We begin with a minibinder of 94 residues, modelled with its second and third helices lying against the target, integration host factor subunit alpha.

The target sequence: MSEKTLTRMDLSEAVFREVGLSRNESAQLVETVLQHMSDALVRGETVKISSFGTFSVRDKTSRMGRNPKTGEEVPISPRRVLSFRPSHLMKDRVAERNAK

The starting binder: MSEYIKKFYANRKKFSKLWKGATDEQKKGYGATYILSLLLNFLEYLREMREKGDHSKKAREEAEKYRELVKNEFRKNMKKLKELEEKEAEEKKQ

Predicted complex (target, then binder):
Amino acid sequence: MSEKTLTRMDLSEAVFREVGLSRNESAQLVETVLQHMSDALVRGETVKISSFGTFSVRDKTSRMGRNPKTGEEVPISPRRVLSFRPSHLMKDRVAERNAK
Amino acid sequence: MSEYIKKFYANRKKFSKLWKGATDEQKKGYGATYILSLLLNFLEYLREMREKGDHSKKAREEAEKYRELVKNEFRKNMKKLKELEEKEAEEKKQ
């Protein structure tokens, strides 16, 4: 078996199987949660999920950057940067798997 | 009653207070993250029960009760979020 990539469909199936909502309810739950999280991040708001992690948005101001491969200076437009900081519980669970 | 079910009721009460004081925009985010927290807490419970290997009748009854509580809370809060989406969509048509 090749590597697995977790998808929206896999999340919906897990909700259906583990929680027991209908397949339609499970799919709608996943879509709705992701949509509202996305909308909040687009507005620049922080999304914190207990025991999982925090998504944040930071504003970057315009400045001159440098292409690391060519050495050329290029302008860097202002932009917003999305970041994710895992919770300590998440970090510990990932590290624990490697230690076993 | 297990500590997980006690925590469920405590979290529901905390969320209810948060919801009452929130703007419509905050409610969308708070509702989504609350729903995720419900799911994550329930899945963690199931994982711990699997690791313990507890097959007792009491453990099965607790799991069934907790699952029903989580299902009902999902349905209630999905309805609330849908109502907010419909309200916002109606306002955009103006």

On the binder's second helix, Ile35, Leu36, Leu39 and Phe42 covered a nonpolar surface formed by target Val15, Val19, Leu29, Val33 and Ile49. From the third helix, Phe74 and Met78 met around target Leu29. Salt bridges lay at the edges, joining binder Glu25 to target Arg43 and binder Arg75 to the target's own Glu25.

The structures were predicted, and every effect was computed from their interfaces rather than measured. Each variant was built on the best design so far, the baseline, and compared with it.

The first substitution was A32F, on the second helix, where the binder's alanine only grazed target Val33 and His36. The modelled interface deteriorated, and alanine stayed. The ring lay against target Thr32, Val33 and His36, but although some contacts formed elsewhere, binder Glu25 lost its salt bridge to target Arg43 and binder Lys28 left target His36. The extra bulk probably shifted how the helix sat.

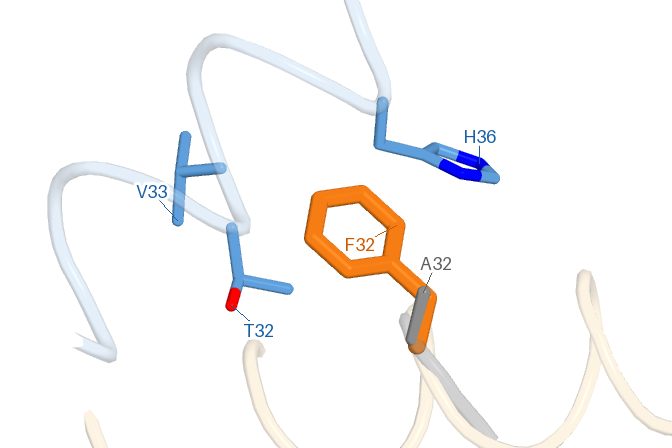
A32F beside target Thr32, Val33 and His36, with the old binder laid onto the new pose, the old side chain gray, the new one orange and target residues blue. In every panel, a dashed line is a polar contact in that particular model; a bond that most other predictions lack is treated as absent in the text.

Next came N11D, at a first-helix asparagine with no lasting contact with the target. This was expected to enhance affinity, and it entered the baseline. The aspartate made no lasting contact either, so the contacts left the gain unexplained.

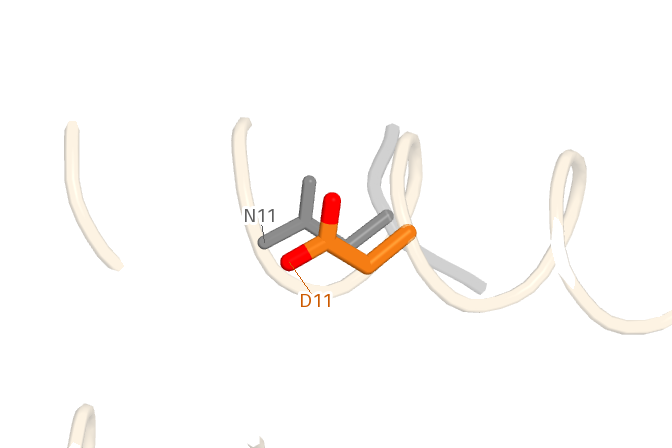
N11D, with no target residue near enough to be drawn.

F74M replaced the third-helix ring that rested on target Val19, Leu21 and Leu29. The modelled interface improved, and Met74 was carried forward. Methionine kept Val19 and Leu29 while letting go of Leu21. A flexible nonpolar chain may have fitted this patch more comfortably than a rigid ring, even while touching less of it.

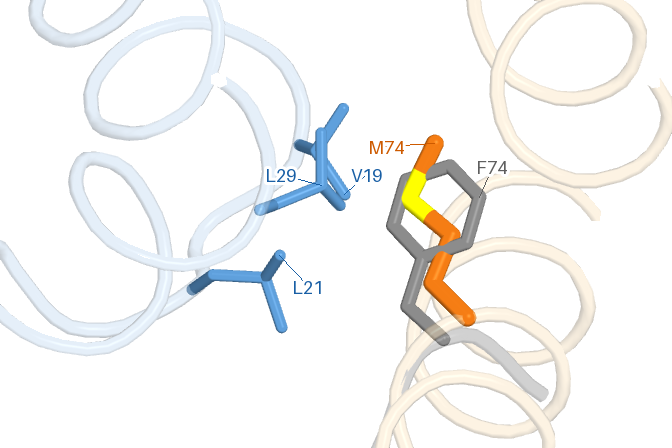
F74M with target Val19, Leu21 and Leu29.

E51D shortened a second-helix glutamate that had no consistent partner on the target. Predicted affinity was about the same, and the baseline stood. Aspartate kept the charge and likewise found no partner.

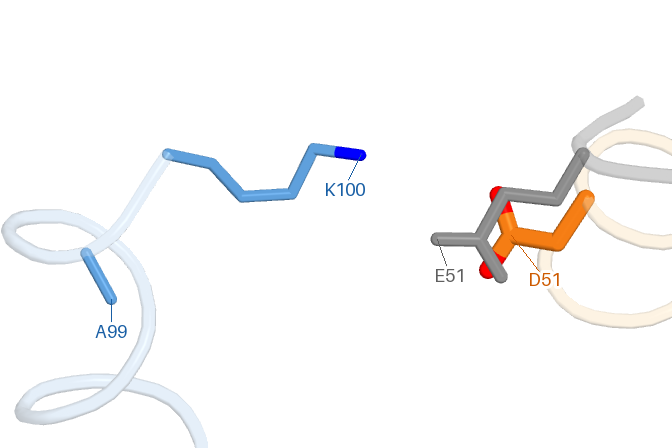
E51D with target Ala99 and Lys100.

The following variant paired E25D with K71I. Binder Glu25 had formed the salt bridge to target Arg43, while Lys71, on the third helix, lay along target Val19, Gly20 and Leu21. The modelled interface held roughly level, and neither substitution was kept. Asp25 still touched Arg43, with a backbone hydrogen bond in place of the bridge. Ile71 retained the lysine's partners, though binder Met74 lost target Val19. Lysine had perhaps been serving mainly through its hydrocarbon stem.

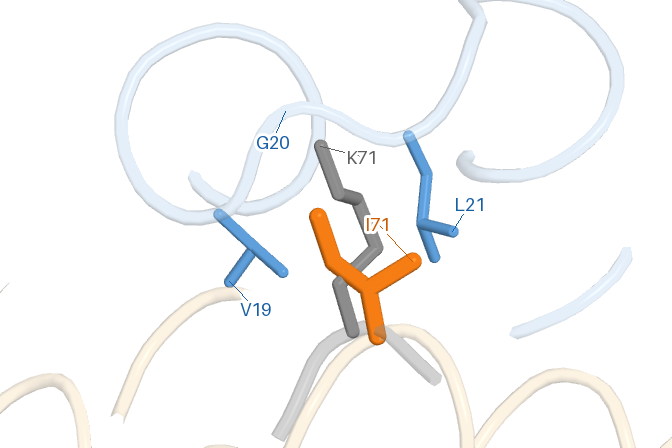
K71I with target Val19, Gly20 and Leu21.

L39Q and R67N also came together. On the second helix, Leu39 had leaned on target Val15; on the third, Arg67 had touched target Val19 and hydrogen-bonded to the backbone of Glu18. The pair was expected to reduce affinity greatly and was dropped. Gln39 only brushed target Val15, Val19 and Leu29, Asn67 bonded to the backbone of Val19, and binder Met74 lost that valine. A polar amide on a nonpolar patch was a plausible cause, although the loss of the arginine could have contributed too.

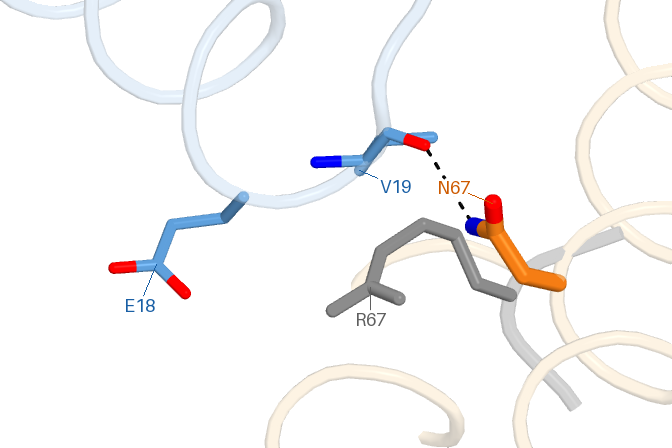
R67N with target Glu18 and Val19.

Farther along the third helix, E85L replaced a glutamate that lay against target His36 and hydrogen-bonded to it. Here the modelled interface deteriorated, so glutamate remained. Leucine made no sustained contact, although binder Ala32 now reached His36. That histidine apparently favored a partner at position 85 that could accept a hydrogen bond, which a leucine side chain cannot do.

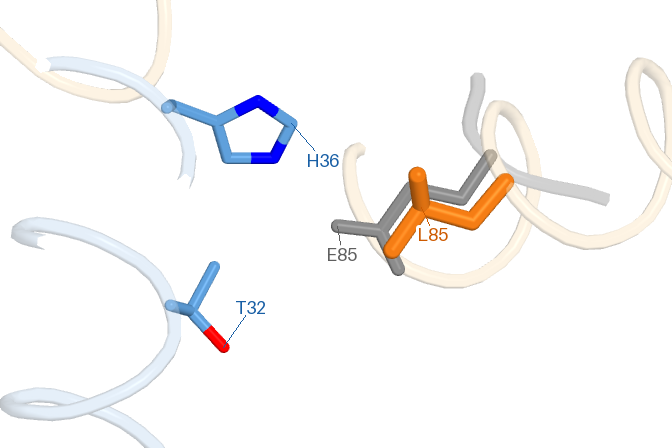
E85L with target Thr32 and His36.

L36P and M78A altered both contact helices. Binder Leu36 had sat against target Val33 and Ile49, and Met78 had spanned target Gln28, Leu29 and Thr32. Together they were expected to reduce affinity, and the baseline was retained. Pro36 kept the leucine's partners, but Ala78 reached only Leu29, and binder Glu25, Ala32 and Leu39 each lost packing. Proline tends to distort a helix and alanine covers little surface, so either could have been responsible.

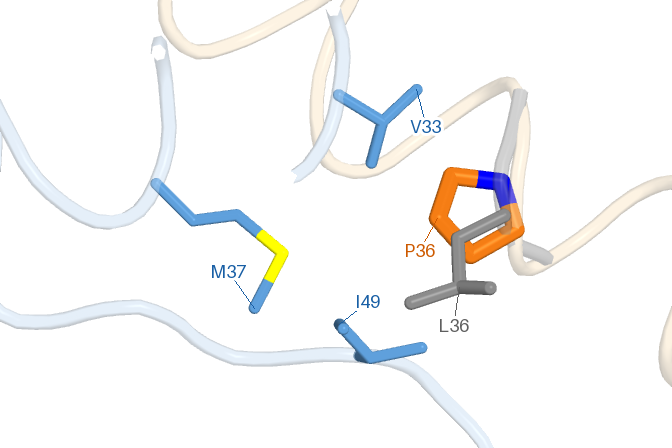
L36P with target Val33, Met37 and Ile49.

A32L returned to binder Ala32, which in this baseline nestled against target Val33. The modelled interface deteriorated sharply, and the variant was discarded. Leucine touched target His36 instead, while packing was lost between binder Glu25 and target Arg43, binder Ile35 and target Val33, and binder Leu40 and target Phe52. As with phenylalanine, a larger side chain seemed to displace the helix. Shape presumably mattered too, since leucine fared worse than the bigger ring had.

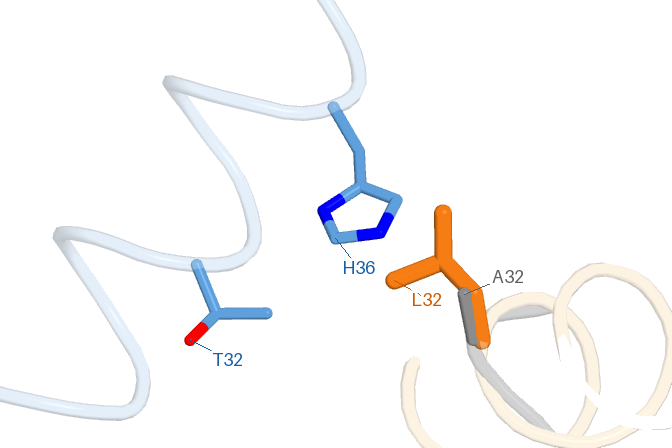
A32L with target Thr32 and His36, the old binder superimposed on the new pose.

L36I and L40R lay a turn apart on the second helix, where Leu36 had contacted target Val33 and Ile49, and Leu40 target Phe52. This combination was expected to reduce affinity and was set aside. Ile36 kept its partners and added target Met37. Arg40 lay on target Ser51 and Phe52 and hydrogen-bonded to the backbones of Ser50 and Ser51, but it also came close to target Arg93. Repulsion between the arginines may have outweighed the new contacts, though isoleucine's lower preference for helices offered another explanation.

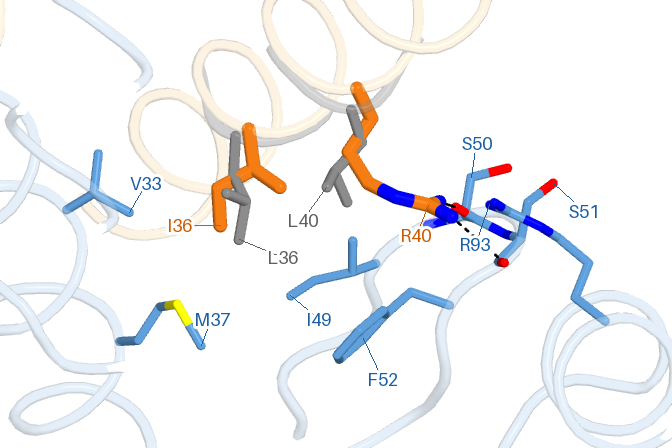
L40R and L36I with target Val33, Met37, Ile49, Ser50, Ser51, Phe52 and Arg93.

R60K exchanged one positive residue for another at a third-helix site without a regular target contact. It left the modelled interface essentially unchanged and was not adopted. Lysine did not engage the target either.

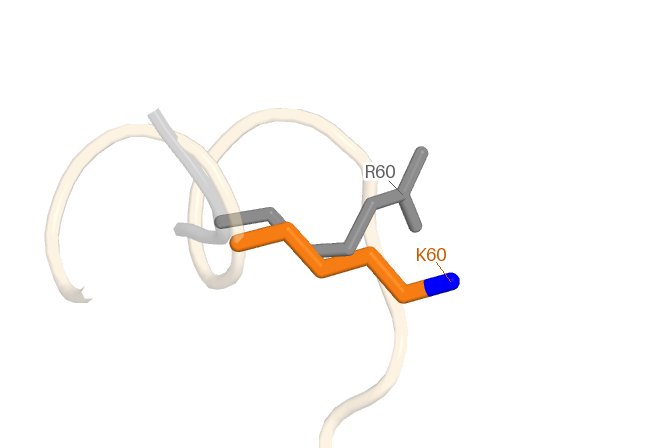
R60K, with no target residue within drawing range.

With R75N, the third helix gave up an arginine that rested on target Leu21 and formed a salt bridge with target Glu25. Expected affinity hardly moved, and the baseline kept arginine. Asparagine merely skimmed Leu21, and the bridge was gone. That ion pair may have been worth little, as often happens where water competes for the charges.

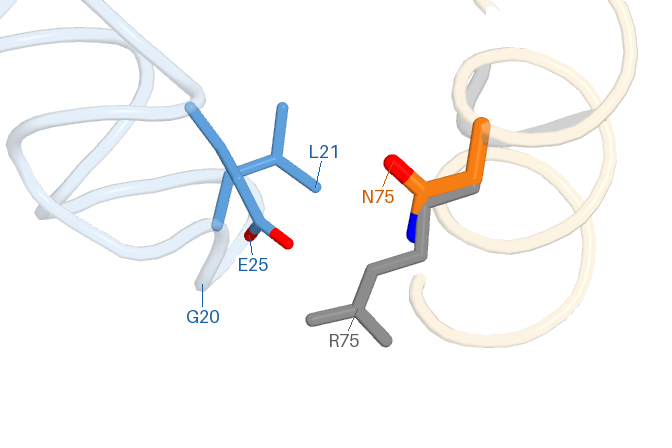
R75N with target Gly20, Leu21 and Glu25.

E44D trimmed a second-helix glutamate that formed a salt bridge with target Arg93. The modelled interface neither improved nor deteriorated appreciably, so Glu44 stayed. Aspartate made the same bridge, suggesting that either length of acid could reach.

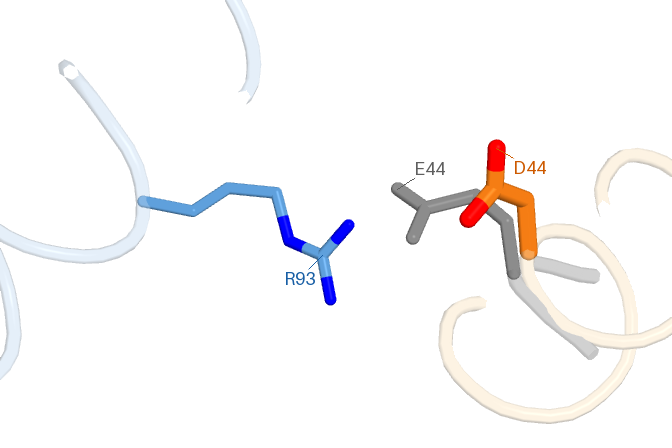
E44D with target Arg93.

A32G and M78D then changed the binder alanine next to target Val33 and the methionine lying across target Gln28, Leu29 and Thr32. A large reduction in affinity was expected, and both were left behind. Gly32 scarcely reached Val33, and Asp78 retained only Leu29. Glycine can loosen a helix, and a charge against leucine is costly to strip of water. Both were plausible causes, but this variant could not separate them.

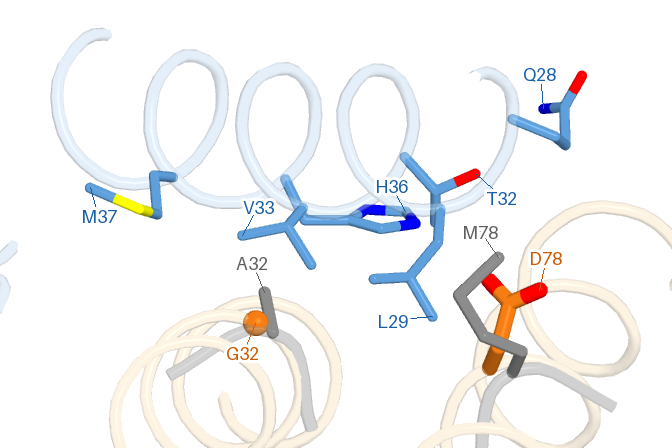
M78D and A32G with target Gln28, Leu29, Thr32, Val33, His36 and Met37.

M1D was combined with T33A. Met1, at the binder's amino terminus, had no stable target contact, and Thr33, on the second helix, lightly touched the target strand at Val47, Lys48 and Ile49. The modelled interface improved, and both substitutions joined the baseline. Asp1 remained unengaged and Ala33 touched the strand just as lightly, so the contacts gave no explanation. Alanine favors helices, and an acid near a helix's start can stabilize it, but neither substitution could be credited alone.

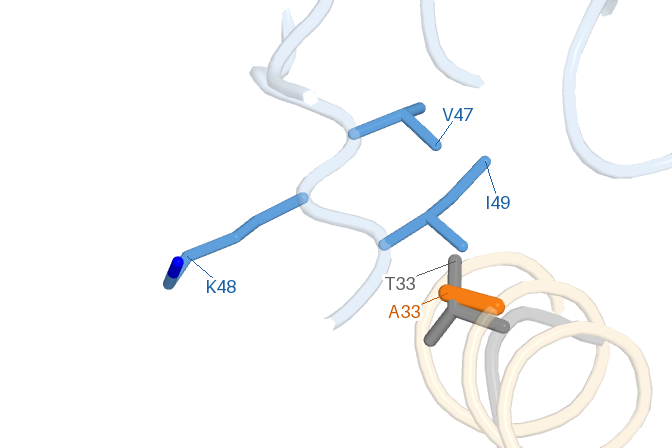
T33A with target Val47, Lys48 and Ile49.

E25Q removed the charge from binder Glu25, which now met target Arg43 through packing, a backbone hydrogen bond and the salt bridge. No real change in affinity was expected, and glutamate was retained. Glutamine preserved everything but the bridge. Like the earlier variant with aspartate here, this suggested that the ion pair was dispensable.

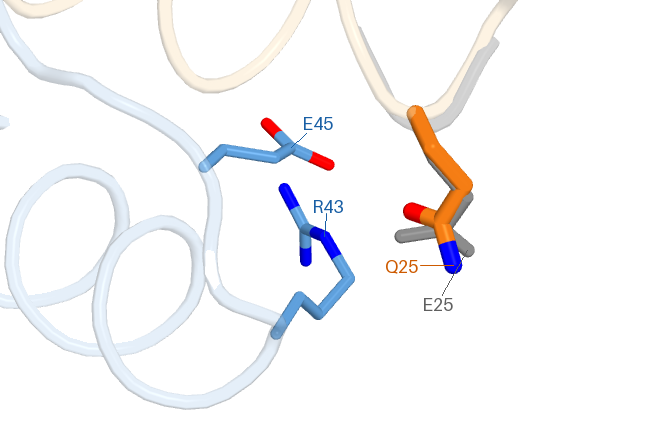
E25Q with target Arg43 and Glu45.

Q26E and K28L sat near the start of the second helix, where Gln26 had just reached target Glu45 and Lys28 had lain against target His36. The modelled interface came out about even, leaving the baseline in place. Glu26 remained at the fringe of Glu45, and Leu28 kept His36. Meanwhile binder Glu25 approached the like charge of Glu45, and binder Leu81 lost target Thr32. Leucine may have stood in for the lysine's stem, though opposing effects could also have cancelled.

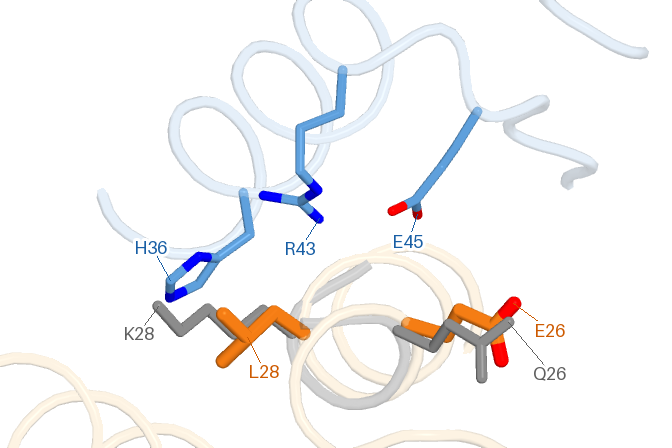
K28L and Q26E with target His36, Arg43 and Glu45.

The best design overall therefore carried M1D, N11D, T33A and F74M. Its modelled interface was greatly improved over the start and was predicted with confidence.

Its sequence: DSEYIKKFYADRKKFSKLWKGATDEQKKGYGAAYILSLLLNFLEYLREMREKGDHSKKAREEAEKYRELVKNEMRKNMKKLKELEEKEAEEKKQ

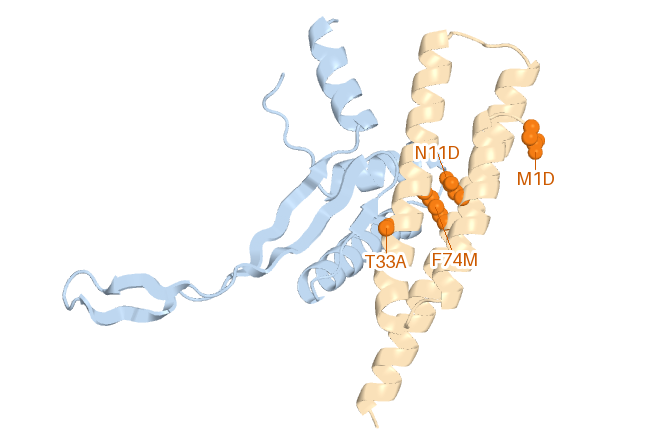
The whole final complex, with the target pale blue, the binder pale orange and the side chains changed by M1D, N11D, T33A and F74M as orange spheres.

What, then, did this target want? The predictions favored a nonpolar face across two helices. Binder Ile35, Leu36, Leu39, Leu40 and Phe42 covered the target from Val15 and Val19, through Leu29, Val33 and Met37, to Ile49 and Phe52. Beside them, methionine was preferred to phenylalanine at position 74, and Met78 reached across target Gln28, Leu29 and Thr32. Position 32 did best as a small alanine against target Val33.

At the rim, the predictions favored a hydrogen-bonding Glu85 opposite target His36 and accepted either acid at binder position 44 opposite target Arg93, while the salt bridges from binder positions 25 and 75 could be given up at little cost. Asp11, and Asp1 together with Ala33, were favored without making new contacts.

The predictions argued most directly against bulk at binder position 32 and leucine at 85. On the less certain evidence of paired substitutions, they also discouraged proline or glycine in the second helix, a polar residue at 39, shortening Arg67, a small or acidic residue at 78, and a positive charge at 40 beside target Arg93.